# Interface review of a minibinder against a Cyclobacteriaceae pyrophosphokinase

The target was 2-amino-4-hydroxy-6-hydroxymethyldihydropteridine pyrophosphokinase from Cyclobacteriaceae, an enzyme of folate biosynthesis.

Target sequence: MFEKAVLIVGGNKGDRNALLKSAVEAVSELGEMTLRSKVYETEAWGGVAKGPFLNQVVEIKTAYSPFELLAFIQQIETTLGRKRDEHWGDRTMDIDIIFFGDRVIDTPELQVPHPFIAERKFVLVPLAEVLSEFIHPVLGKSSQQMLEECEDKSEVWELEG

Starting binder, 88 residues: SERRRRKQEEFLKELKKLDEELEREVDKFVEEEPDASDDEVDDFLNGLEERLEKFLKKMGKVMPKFAPIFFKGTVQYFDEIREEYRNR

The site lay across two target helices and their adjoining loops. Target residues A26, F72, I76 and L80 offered a nonpolar surface, bordered by acidic E25, E29 and E68 and by the basic stretch R82, K83 and R84. The binder covered it with helix 1, helix 3 and the loop leading into helix 3.

All structures and binding changes here were computed from predicted interfaces, and none was measured. Each variant was built from, and compared with, the best design so far, called the working design.

## Helix 3 against the target's helices

Against the target, the G73F variant was predicted to perform far better than the starting design. The glycine, midway along binder helix 3, had only grazed target T79, whereas phenylalanine lay against target L19, S22, T79 and L80. The ring probably filled a vacant, largely nonpolar space between the target's helices. G73F entered the working design.

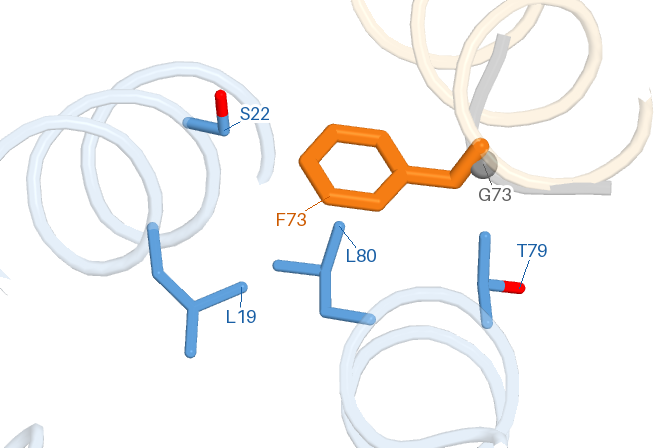
G73F beside target L19, S22, T79 and L80, with the old side chain in gray, the new one in orange and target residues in blue. Here and below, any dashes link polar atoms that lie close in one sampled model; the text goes by what most predictions agree on, which may be fewer bonds.

With F66L, predicted binding stayed about level with the working design. Near the start of helix 3, phenylalanine had contacted target A26, Q75, I76 and T79. Leucine contacted target A26 and F72 and kept the backbone hydrogen bond to E29. Binder F70 picked up target Q75 and I76, which may have compensated. F66 was retained.

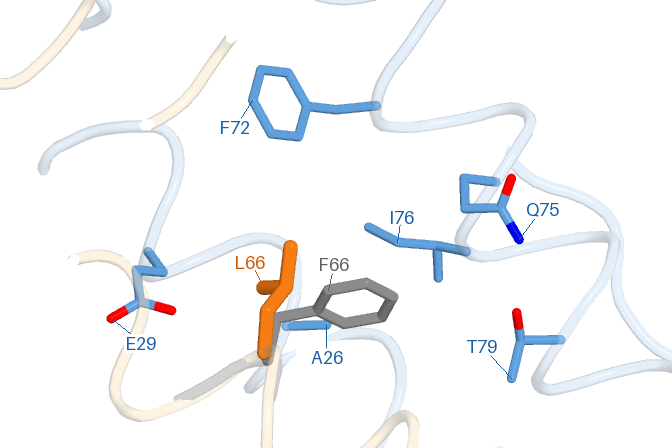
F66L with target A26, E29, F72, Q75, I76 and T79.

I69Y made the binder bind far worse in the model. Isoleucine had rested on target E25 and A26. Tyrosine hydrogen-bonded to E25 and reached target S22 but left A26, while binder F73 lost target S22 and T79. The bulky ring probably disturbed its neighbour one helical turn away, and the mutation was dropped.

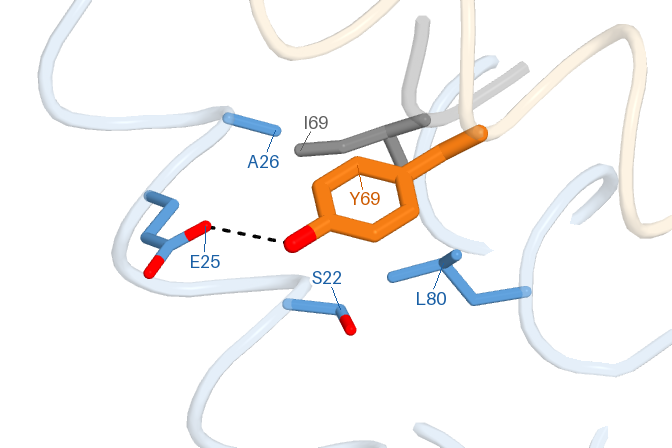
I69Y with target S22, E25, A26 and L80.

Computed binding after I69F was worse than that of the working design. The ring gave up target E25, kept A26 and reached S22, I76, T79 and L80, but binder F66 lost target A26 and T79. Phenylalanine apparently competed for surface that its neighbours already covered, so I69 stayed.

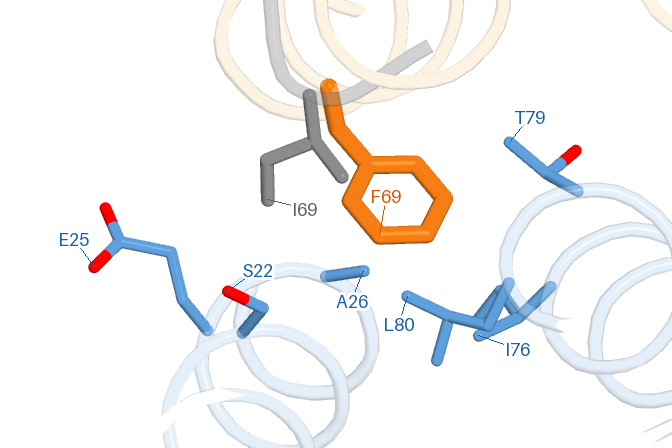
I69F with target S22, E25, A26, I76, T79 and L80.

In the presence of F66I, modelled binding appeared greatly diminished. Isoleucine kept target A26, I76 and the backbone bond to E29 but lost Q75 and T79. Since leucine had been tolerated, shape was a likelier cause than size: isoleucine branches next to the backbone, which restricts how it can lie on a helix. The mutation was not kept.

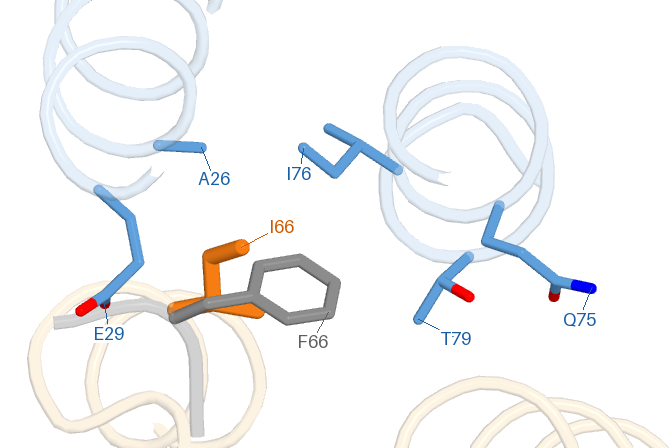
F66I with target A26, E29, Q75, I76 and T79.

## Helix 1, the loop and the flanks of helix 3

The predicted grip of the L12Y variant on the target loosened. Leucine on helix 1 had nestled against target A71, F72 and Q75, and tyrosine lost the A71 contact. A longer ring with a polar tip seemed to fit this patch less well than a compact aliphatic group. L12 remained.

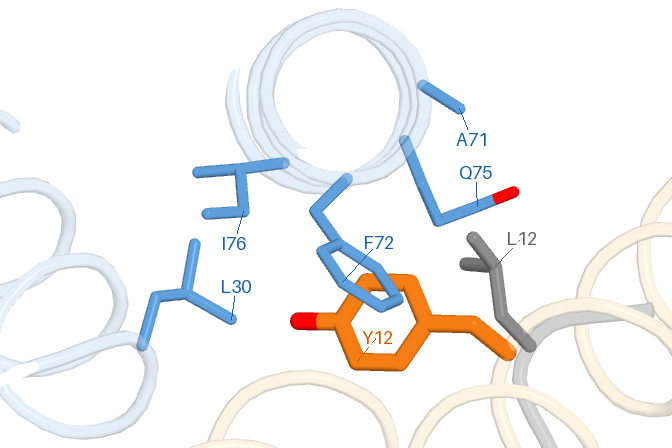
L12Y with target L30, A71, F72, Q75 and I76.

The K65N variant was predicted to perform far worse than the working design. At the start of helix 3, lysine had lain along target E25 and E29 and hydrogen-bonded to S28. Asparagine held on to E29, including the backbone bond, but lost E25 and S28. Lysine's reach and positive charge probably suited this acidic rim, and it was retained.

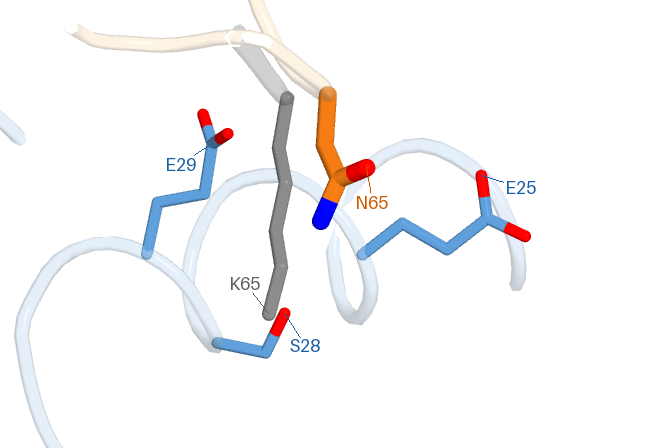
K65N with target E25, S28 and E29.

With I69S, computed binding deteriorated sharply. Serine still touched target E25 but no longer A26, and the binder shifted on the target, rearranging the contacts of helix 1. Taken with the aromatic variants, this suggested that position 69 needed nonpolar bulk of moderate size. The working design was unchanged.

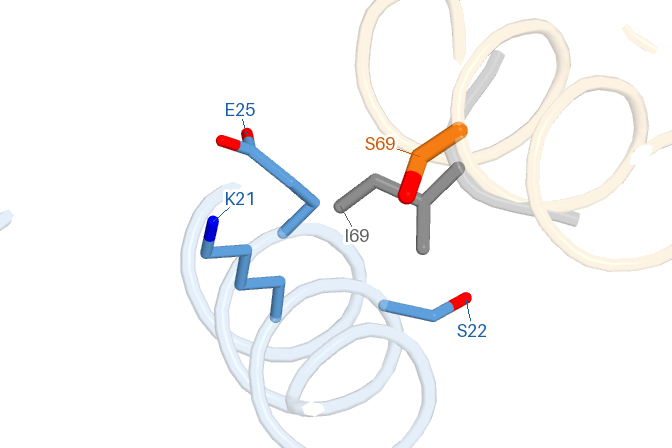
I69S with target K21, S22 and E25, the old binder laid onto the new pose.

V62M made no appreciable difference to predicted binding. Neither valine nor methionine at this binder loop position made lasting contact with the target, which plausibly explained the indifference. The mutation was not carried forward.

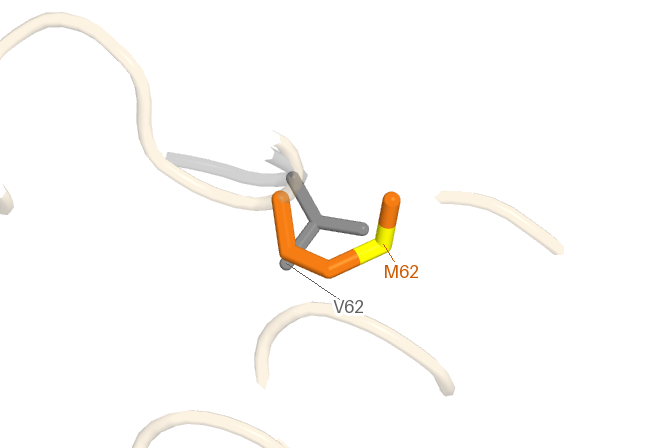
V62M, with no target residue close enough to be drawn.

Modelled binding after Y77R was far worse than that of the working design. Tyrosine, late in helix 3, had lain against target R82 and R84. Arginine still touched R82 but brought its own positive charge close and lost R84, and binder D19 lost its hydrogen bond to target Q75. Both repulsion and the loss of ring packing may have contributed. Y77 stayed.

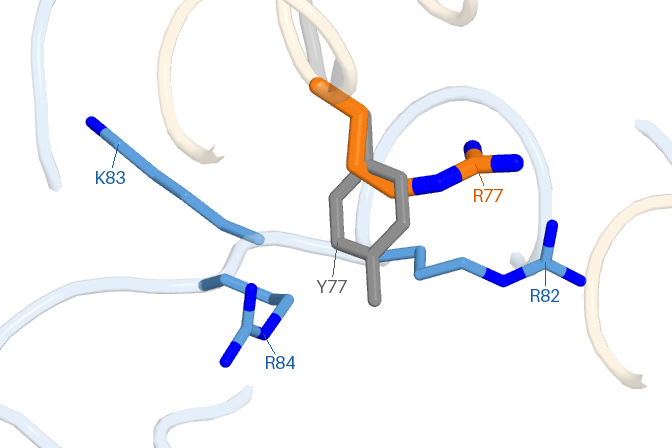
Y77R with target R82, K83 and R84.

In the presence of P64S, predicted binding appeared much diminished. The loop proline had sat against target E29, but the serine variant could not be placed on the target with any certainty. Its contacts therefore offered no explanation, and the mutation was set aside.

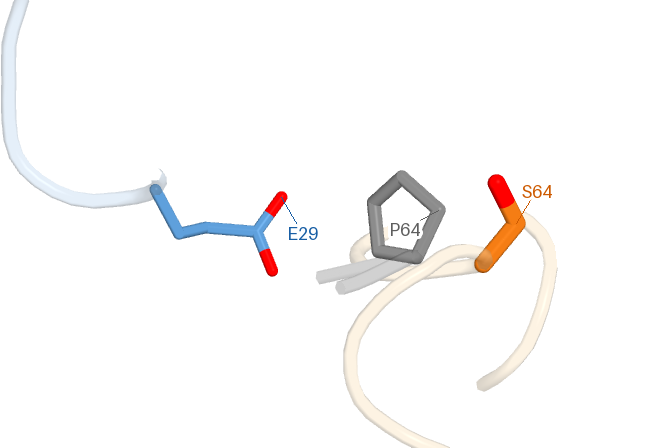
P64S with target E29, the variant laid onto the earlier design's pose.

The modelled grip of the R5E variant loosened. Arginine and glutamate, early in helix 1, both touched target A63 and Y64, so packing did not account for the difference. An added negative charge near target E68 was a possible cause. R5 was kept.

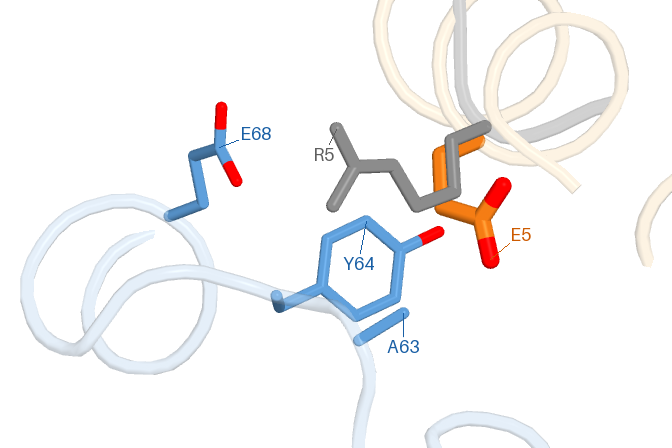
R5E with target A63, Y64 and E68.

Against the target, the Y77E variant was computed to perform far worse than the working design. Glutamate formed salt bridges with target R82, R84 and R91 and touched W88, but the binder moved, and its L12 left target A71. With either charge disfavoured here, a neutral ring lying against the arginines seemed to matter more than charge pairing. Y77 again stayed.

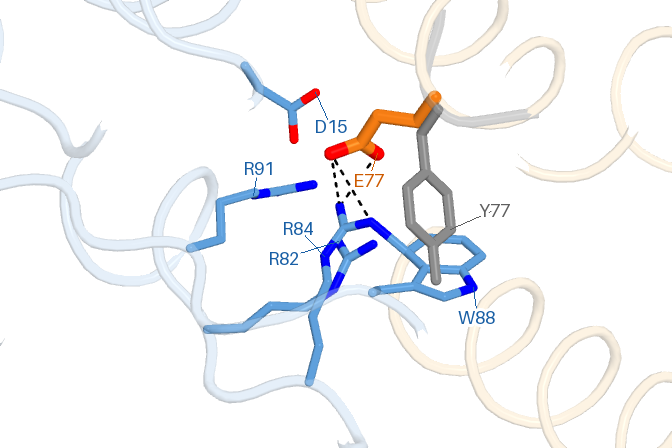
Y77E with target D15, R82, R84, W88 and R91, the old binder laid onto the new pose.

## The middle of helix 3 and the target's acidic rim

With F70V, predicted binding persisted essentially unchanged. Valine touched target T79 as phenylalanine had, and binder E23 and Y77 gained contact with target W88. The full ring appeared unnecessary at this helix 3 position, but with no gain from the swap, F70 was retained.

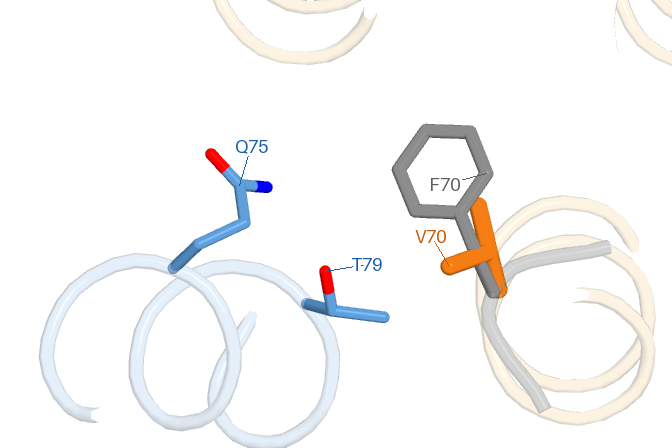
F70V with target Q75 and T79.

F73V made the binder bind far worse in the prediction. Valine kept target T79 but fell short of L19, S22 and L80, and binder I69 lost target A26. Like the original glycine, it was probably too small to span the target's helices. The working design kept F73.

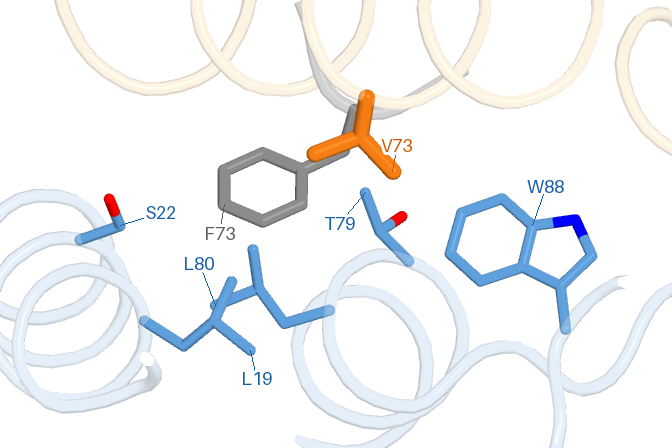
F73V with target L19, S22, T79, L80 and W88.

Predicted binding after E9L was better than that of the working design. The helix 1 glutamate had pressed against target E68, bringing like charges together. Leucine kept that contact without the charge and also reached target Y64 and F72. Relief of repulsion and added nonpolar packing probably both helped, though this variant could not separate them. E9L joined G73F in the working design.

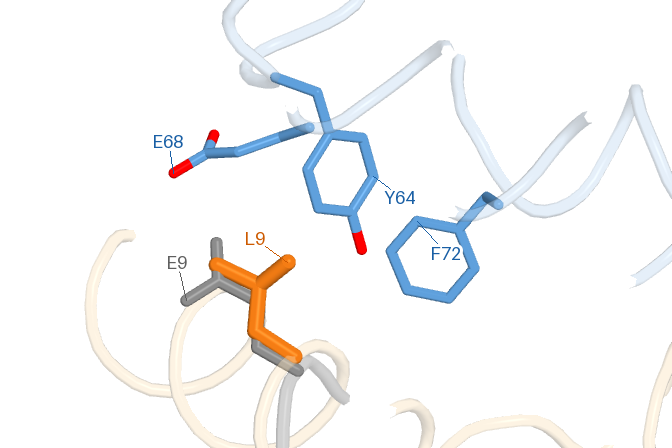
E9L with target Y64, E68 and F72.

In the presence of P64K, modelled binding appeared unaffected. Proline's packing against target E29 gave way to a backbone hydrogen bond with the same residue. Proline thus seemed dispensable in this loop, at least alongside E9L, although why lysine was tolerated and serine was not remained unclear. P64 was kept.

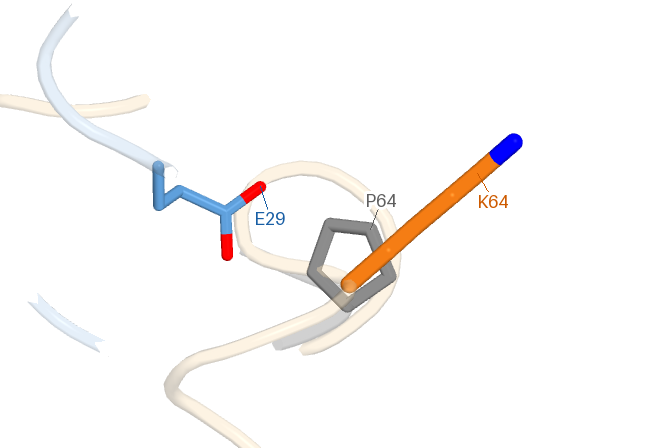
P64K with target E29.

## The whole interface

The best design overall carried G73F and E9L. It was predicted to bind far better than the start, through a confidently modelled interface.

Final binder: SERRRRKQLEFLKELKKLDEELEREVDKFVEEEPDASDDEVDDFLNGLEERLEKFLKKMGKVMPKFAPIFFKFTVQYFDEIREEYRNR

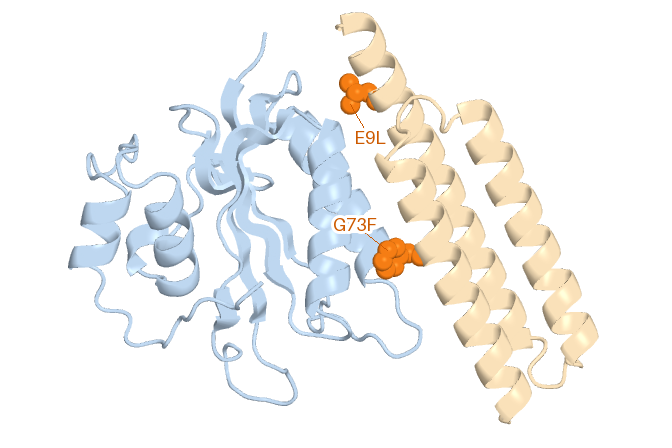
The final complex, with the target in pale blue, the binder in pale orange and the side chains from G73F and E9L as orange spheres.

## What the target wanted from a binder

The predictions favoured a nonpolar helix 3 face with each side chain sized to its place. Binder position 73 did best with phenylalanine reaching target L19 and L80, and far worse with glycine or valine. Position 69 preferred isoleucine to aromatic rings or serine. Position 66 accepted phenylalanine or leucine but not isoleucine, while position 70 accepted phenylalanine or valine.

Around that core, the predictions favoured lysine at binder position 65 beside target E25, S28 and E29, and tyrosine at 77 against target R82 and R84. Helix 1 did best with arginine at 5 and leucines at 9 and 12, covering the patch around target Y64 and F72. In the binder's loop, position 62 tolerated methionine, and position 64 took proline or lysine but not serine.

The features to avoid, according to the predictions, were acidic side chains near target E68, a charge of either sign in place of binder Y77, and extra bulk at binder positions 12 and 69. New hydrogen bonds or salt bridges did not rescue predicted binding in variants where they came with disrupted packing at binder F73 or a shifted pose.